The target was ATP synthase subunit delta from Flavobacterium: MSGTRATIRYAKAFLDLAISAGNEPEVYKDMALISSTINSNEELSSFIQNPTISVSLKQSALTEVFASATGLTKSLFRLLFENKRFEILADIVSQYVLMSDENNGFQVVTVTTAIAMDAVLEAKVSDKIKEFSDKKITIVNTIDPAIIGGFILRIGDKEYNASVANRLQVLKRELSN

The starting antibody Fv, numbered sequentially along each chain, was: VH: EVQLVESGGGLVKPGGSLKLSCAASGFTFSNFWMSWVRQTPEKRLEWVATINKNGGSTSYPDSVKGRFTISRDNAKNTLYLQMSSLRSEDTAMYYCARGSSIFAYWGQGTLVTVSS VL: DIEMTQSHKFMSTSVGDRVSITCKASQDIEFMVAWYQQKPGQSPKLLLYSMLPFLTGVPDRFTGSGSGTDFTFTISSVNAEDLAVYYCQQVDDKPPTFGGGTKVEIK

Modelled complex:
Amino acid sequence: MSGTRATIRYAKAFLDLAISAGNEPEVYKDMALISSTINSNEELSSFIQNPTISVSLKQSALTEVFASATGLTKSLFRLLFENKRFEILADIVSQYVLMSDENNGFQVVTVTTAIAMDAVLEAKVSDKIKEFSDKKITIVNTIDPAIIGGFILRIGDKEYNASVANRLQVLKRELSN
Amino acid sequence: EVQLVESGGGLVKPGGSLKLSCAASGFTFSNFWMSWVRQTPEKRLEWVATINKNGGSTSYPDSVKGRFTISRDNAKNTLYLQMSSLRSEDTAMYYCARGSSIFAYWGQGTLVTVSS
Amino acid sequence: DIEMTQSHKFMSTSVGDRVSITCKASQDIEFMVAWYQQKPGQSPKLLLYSMLPFLTGVPDRFTGSGSGTDFTFTISSVNAEDLAVYYCQQVDDKPPTFGGGTKVEIK
């Protein structure tokens, strides 16, 4: 997660501007679209990350791909051009969406899983989250094969660890006597 | 045309209380965080208080924490600042502002003078 | 708290001149600065945030530059209507804090 401090600064600046201008919903839609487009398109992701491609070409291409975006969103591409930081674009737009959700009172829940969630695991996670919160939620899924299976939930400062790795560790302690 | 109109300022003795009001129009008030920012006689700008959209979260600098209370009535499109235990250093022009970190729209201000 | 210092309280200039106002942060805030204009008898007006004009109506003659701790607000060709006090503000960390202001006077 290189550039985490810079990512927060960019996301904060654009969220502050969007709130102040009164077009936060439109900018949110832009940022979410950019995030999903980069995440679903390896060619676009590789283009953005490629250090041999000029920052001018990156700005031009992104402005064209997202031609319908708000002027404020296009100013993000201009600022990344000036600062030569397009490599953190995906992280910025993801951080923006997270900060906007928190600002609007959504509960952020971090879910760690060994592999991508299937429908069965999603249902279990959703049911468990309801025990902790009645709020609308934003789920951040992190994949960590070291947990072997199951899931770990973090809601604020609370943690619920239902991983296979945890169960094996508990069993190991019980058997060591 | 965002408009913010403050009222309720005046002359008050040290230790006294005042409640400021800010009438908002030209935008959907309940969609925005609101703040109070003051300008001292020396022309210094100081952030005083911030409140979120529904009033559930407030914040203050240490200089006023415990003495000032920001509140809002979204049905009346009105922002408030209840000031108590006033001190001479609280003398300032008090501005209502739309925003939390940056302040894009300001009212005309209402003058609070704390003097014995 | 992050302290913002504007070393010049006053600057005297003439219509058409270039004027530059400096602002120094007590710690590295990268690009997290805003600039406000306060004309006589008026409330402050946000002009720039992170070197970007806040509204499309901000004249092109107003620009911002700098990074880290040292920031500059520039009026490329001063108009008579630019008589005002100019404030910087850091937006990096709580609480939001302002510079002391620089008054631009037109001769």

Every effect described here was judged from a predicted interface, so structures and outcomes alike were computed rather than measured.

The first design, VL I29F/F31Q, was predicted to bind far more weakly than the starting Fv, which remained the baseline. In CDR-L1, Phe31 had rested against target Arg9 and Tyr10, while Ile29 only grazed Arg9. The mutant could not be placed reliably on the target, so the cause may have been either the lost aromatic surface at position 31 or the extra bulk at 29.

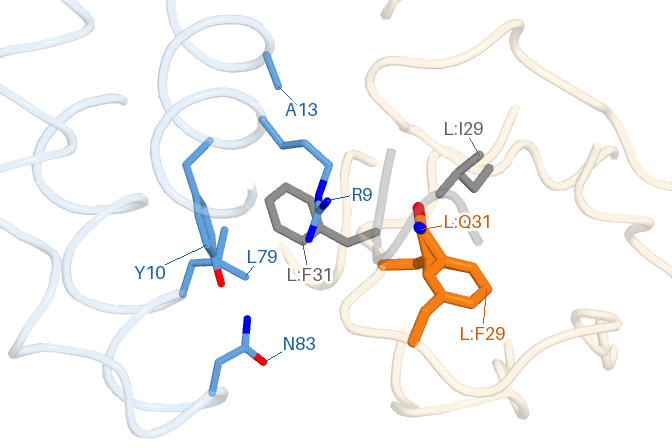
VL I29F/F31Q near target Arg9 and Tyr10, with old side chains in gray, new ones in orange and target residues in blue. In every panel, a dashed line is a polar contact in that particular model; the text follows the consensus of the predictions, so the two can differ.

VL E30G/F31I was predicted to bind better and became the baseline. Glycine gave up the salt bridge from VL Glu30 to target Arg9, and Ile31 kept the contact with target Tyr10 but not Arg9. Elsewhere, VL Leu52 gained a contact with target Leu17. Smaller side chains may have let the light chain settle more snugly, though neither mutation was tested alone.

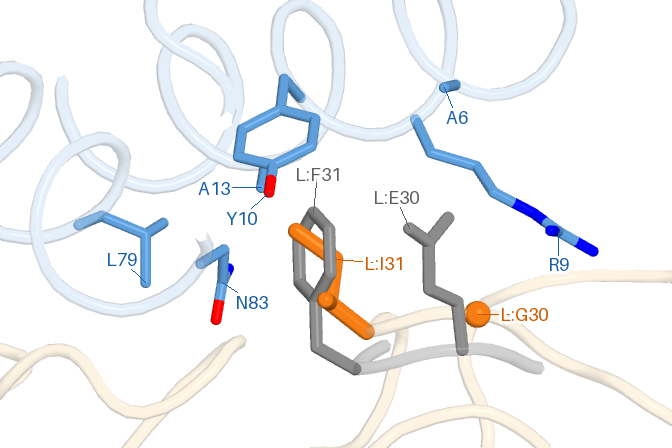
VL E30G/F31I beside target Arg9, Tyr10 and Ala13.

Combining VH F32T with VL Y49E was predicted to be very damaging. VL Tyr49, a framework residue, had lain against target Ala13, Asp16 and Leu17 and hydrogen-bonded to Asp16. Glutamate still reached Ala13 and Leu17 but put a negative charge beside Asp16, a likely source of repulsion. VH Thr32 also lost the phenylalanine's contact with target Ile19, and contacts gained elsewhere did not compensate.

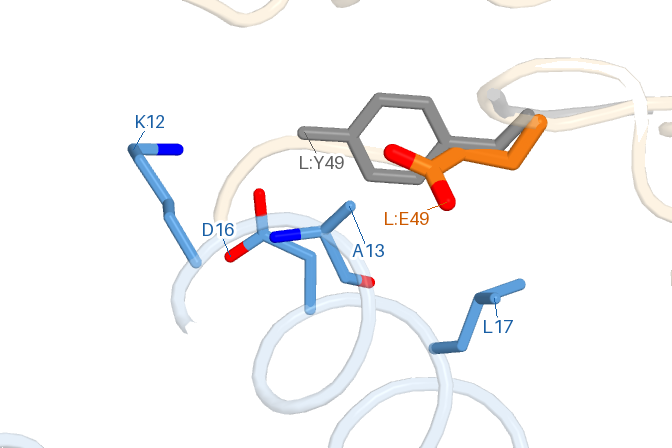
VL Y49E with target Ala13, Asp16 and Leu17.

With VL G30Q/D92W, the Fv was predicted to bind much worse. In the baseline, VL Asp92 in CDR-L3 formed salt bridges with target Arg5 and Arg9, whereas Gly30 scarcely met the target. No dependable binding arrangement emerged, but replacing an acid with a large neutral ring would have removed that charge pairing.

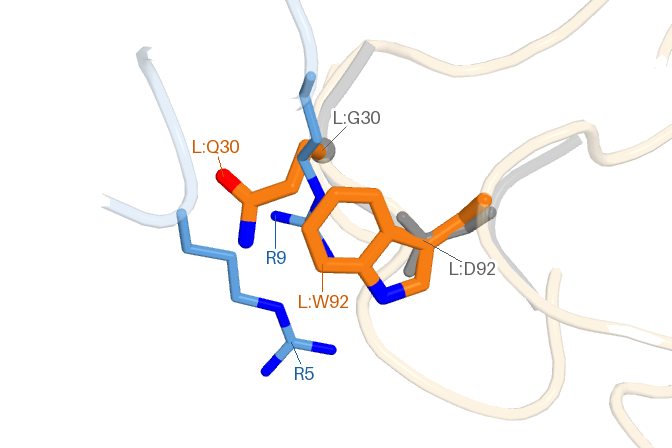
VL G30Q/D92W laid onto the earlier design's pose, with target Arg5 and Arg9.

The design carrying VL G30D/M32W was predicted to bind far more weakly. VL Met32 had fitted against target Arg9, Lys12 and Ala13, where a rigid indole may have been too large. An aspartate near Arg9 might look attractive, but it did not rescue the pair, and the modelled complex was too uncertain to show what either new residue did.

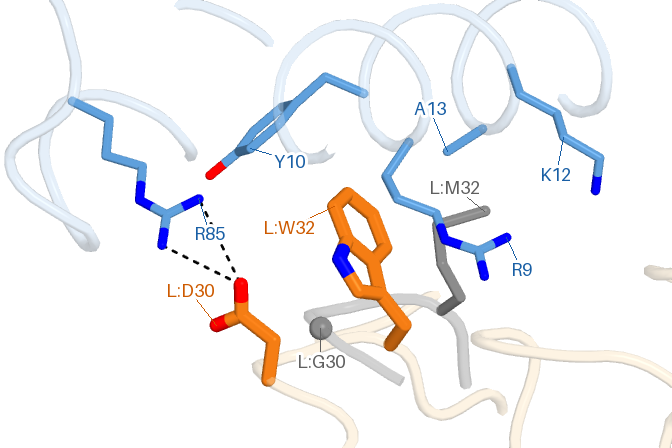
VL G30D/M32W near target Arg9, Lys12 and Ala13.

VH R98T together with VL D92T was predicted to be severely damaging. VH Arg98 had hydrogen-bonded to the backbone of target Ser20, and VL Asp92 had paired with target Arg5 and Arg9. Short, neutral threonine probably could replace neither interaction, although the mutant's position on the target was unresolved.

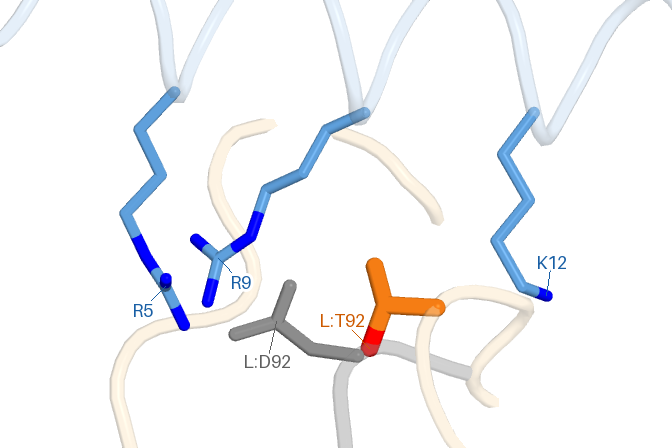
VL D92T with target Arg5, Arg9 and Lys12.

The single mutation VL M32L was predicted to be advantageous and was carried into the baseline. Leucine met the same target residues as methionine, namely Arg9, Lys12 and Ala13, so the contacts alone did not explain the gain. Being similar in size but less flexible, it may have filled the same space with less loss of freedom on binding.

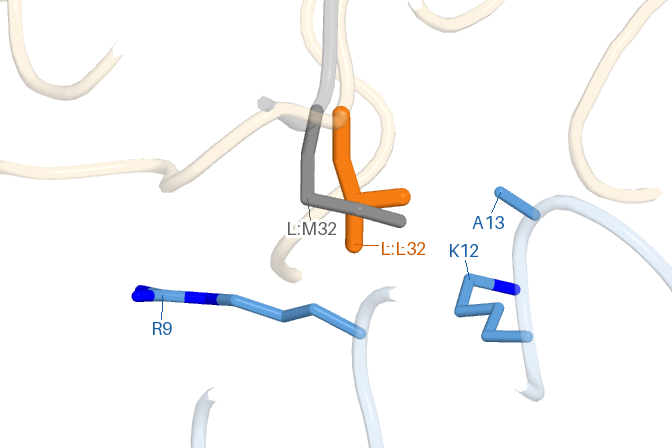
VL M32L against target Arg9, Lys12 and Ala13.

VL L32F/Y49R was predicted to bind much worse than this baseline. Arginine could in principle have paired with target Asp16, but it removed the tyrosine ring that also covered Ala13 and Leu17. Phenylalanine, like tryptophan earlier, may have crowded the space around VL position 32. Without a trustworthy model of the complex, both explanations remained tentative.

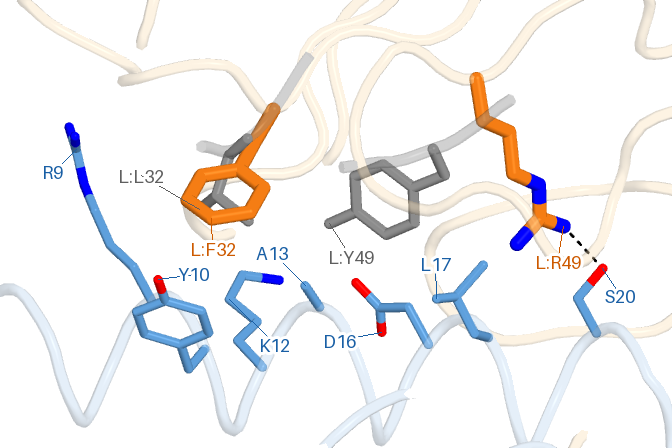
VL L32F/Y49R alongside target Arg9, Lys12, Ala13, Asp16 and Leu17.

An Fv bearing VH F32V/S101R was predicted to bind more weakly. In CDR-H3, Ser101 had hydrogen-bonded to target Lys12. Arginine instead lay along Lys12 and Asp16 and formed a salt bridge with Asp16, while VL Asp92 gained a backbone hydrogen bond to Lys12. VH Val32 lost a faint contact with target Ile19. The new salt bridge was not enough, perhaps because it also brought a positive charge close to Lys12.

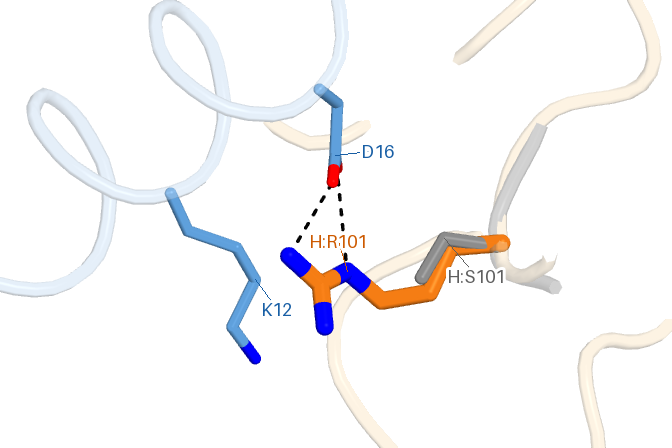
VH S101R with target Lys12 and Asp16.

VH N54D was predicted to be tolerated, leaving binding about the same, and was not kept. Neither asparagine nor aspartate at this CDR-H2 position made a lasting contact with the target, which probably explained why the added charge mattered so little.

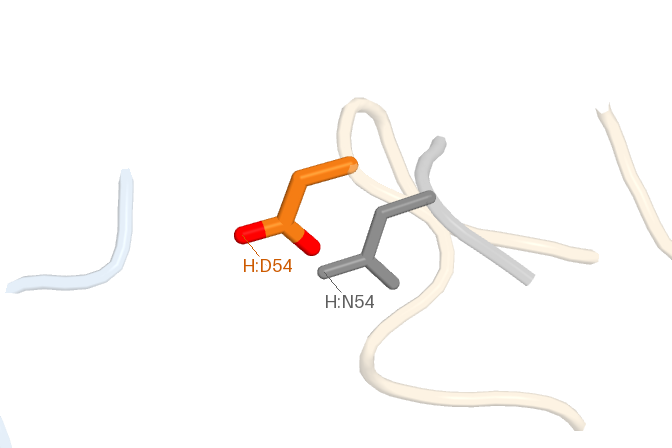
VH N54D, with no target residue close enough to be drawn.

The VL I29A/L52D design was predicted to bind far worse. Leu52 in CDR-L2 had nestled against target Phe14 and Leu17, a nonpolar patch ill suited to a carboxylate. Aspartate abandoned those contacts and only brushed target Arg78. VL Ala29 lost a marginal contact with target Arg9, and VL Phe54 parted from Ser20, although VH Phe32 reached Gly22. The lost hydrophobic contact was the likelier cause, but the pair did not isolate it.

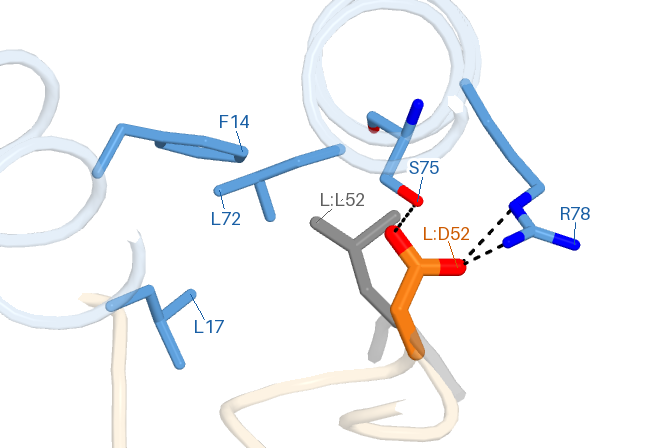
VL L52D near target Phe14, Leu17 and Arg78.

With VL V91T/K94S, the Fv was predicted to bind more tightly, and both mutations joined the baseline. VL Thr91, like the valine before it, only skimmed target Lys12 and Asp16, and position 94 had no persistent target contact before or after. The contacts therefore offered no explanation. Possibly a more polar, less positive CDR-L3 suited the charged target surface nearby.

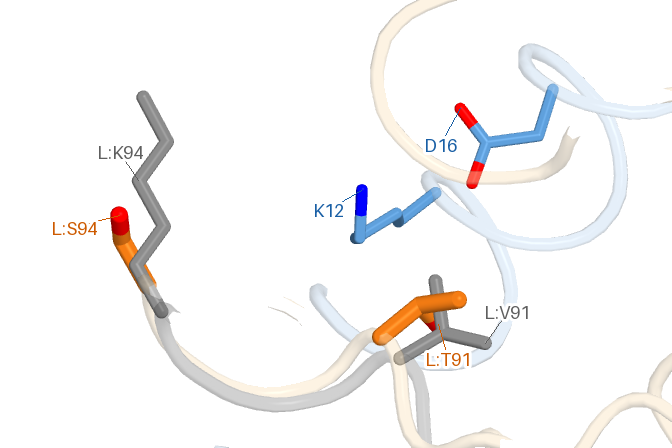
VL V91T/K94S with target Lys12 and Asp16.

On its own, VL L52Y was predicted to be highly damaging. Leucine had contacted target Phe14, Leu17 and Ser75. Tyrosine kept Leu17 and Ser75 but exchanged Phe14 for Leu72. This suggested that the patch rewarded a particular shape, and that a long, flat ring with a polar tip could not sit where the compact leucine had.

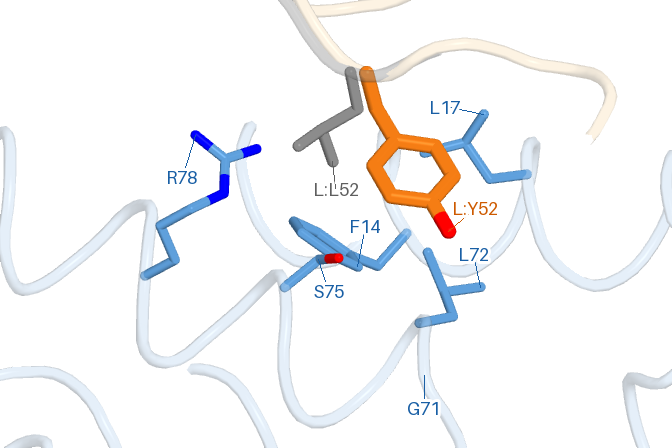
VL L52Y among target Phe14, Leu17, Leu72 and Ser75.

The VL L32S design was predicted to bind much more weakly. Where leucine had spanned target Arg9, Lys12 and Ala13, serine hardly reached Arg9. A new backbone hydrogen bond between VL Thr91 and target Lys12 did not make up the difference. Position 32 apparently needed enough nonpolar bulk to cover the alanine and the hydrocarbon stems of the two basic residues.

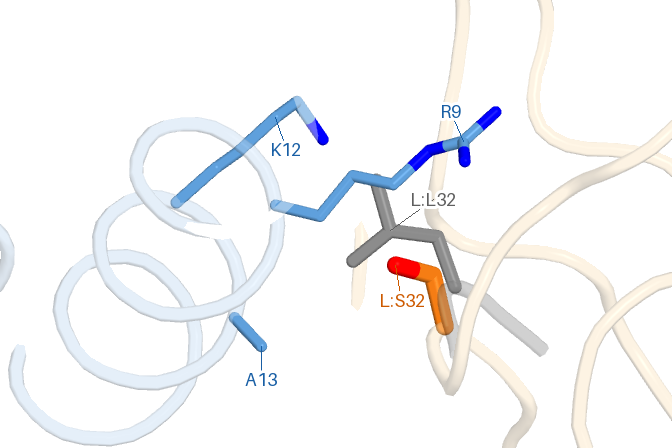
VL L32S beside target Arg9, Lys12 and Ala13.

Pairing VH I102H with VL I31F gave a design predicted to bind far worse. VH Ile102 had leaned on target Asp16 and Leu17, whereas histidine kept Asp16, lost Leu17 and hydrogen-bonded to Ser20. The restored VL Phe31 touched target Arg9 and Leu79 as well as Tyr10. Around them, VH Ser101 lost its hydrogen bond to target Lys12 and VL Leu52 lost Leu17, while VL Thr91 and Phe54 respectively picked up those partners. The added contacts may have come at the price of a poorer overall fit.

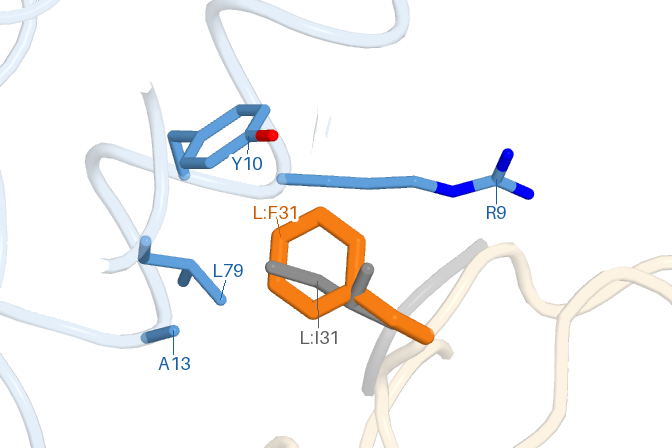
VL I31F with target Arg9, Tyr10 and Leu79.

The best design overall carried VL E30G/F31I/M32L/V91T/K94S with an unchanged VH, and was predicted to bind far better than the starting Fv, with a confidently modelled interface. Its sequence was: VH: EVQLVESGGGLVKPGGSLKLSCAASGFTFSNFWMSWVRQTPEKRLEWVATINKNGGSTSYPDSVKGRFTISRDNAKNTLYLQMSSLRSEDTAMYYCARGSSIFAYWGQGTLVTVSS VL: DIEMTQSHKFMSTSVGDRVSITCKASQDIGILVAWYQQKPGQSPKLLLYSMLPFLTGVPDRFTGSGSGTDFTFTISSVNAEDLAVYYCQQTDDSPPTFGGGTKVEIK

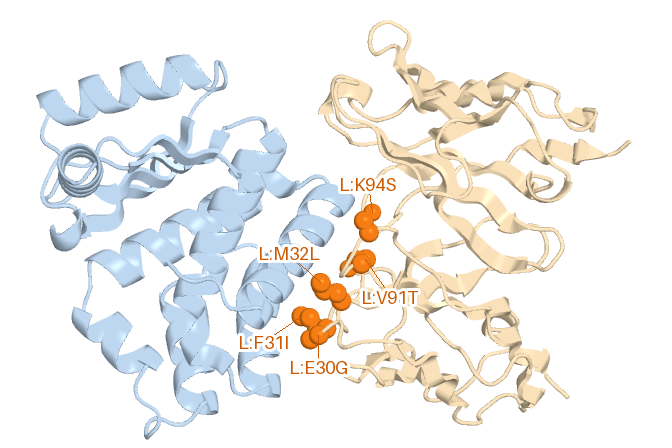
The whole final complex, with the target in pale blue, the binder in pale orange and side chains that differ from the start as orange spheres.

The predictions favored a binder that laid medium-sized aliphatic side chains against the target's helical surface. The clearest cases were leucine at VL 32, against target Arg9, Lys12 and Ala13, and leucine at VL 52, against Phe14, Leu17 and Ser75. Isoleucine at VL 31, facing target Tyr10, was favored in company with glycine at 30. Aromatic residues had their own places, with VL Tyr49 covering target Ala13 and Leu17 while hydrogen-bonding to Asp16, VL Phe54 meeting Ser20 and Ala21, and VH Phe32 meeting Ile19. VH Ile102 added contact with target Asp16 and Leu17.

Around this core, the favored design paired the acids VL Asp28 and Asp92 with target Arg9. It also kept hydrogen bonds from VH Ser101 to target Lys12, VH Arg98 to the Ser20 backbone, and the untested VH Trp33 and Lys53 to Asn103 and Asn104.

The predictions argued most directly against a small polar residue at VL 32 and tyrosine at VL 52. Paired mutations also counted, less conclusively, against aromatics at VL 32, charges at VL 49 or 52, and replacing VL Ile29 or Asp92. Modest changes that preserved the nonpolar fit fared better than larger ones, even when the larger ones added a salt bridge or hydrogen bond.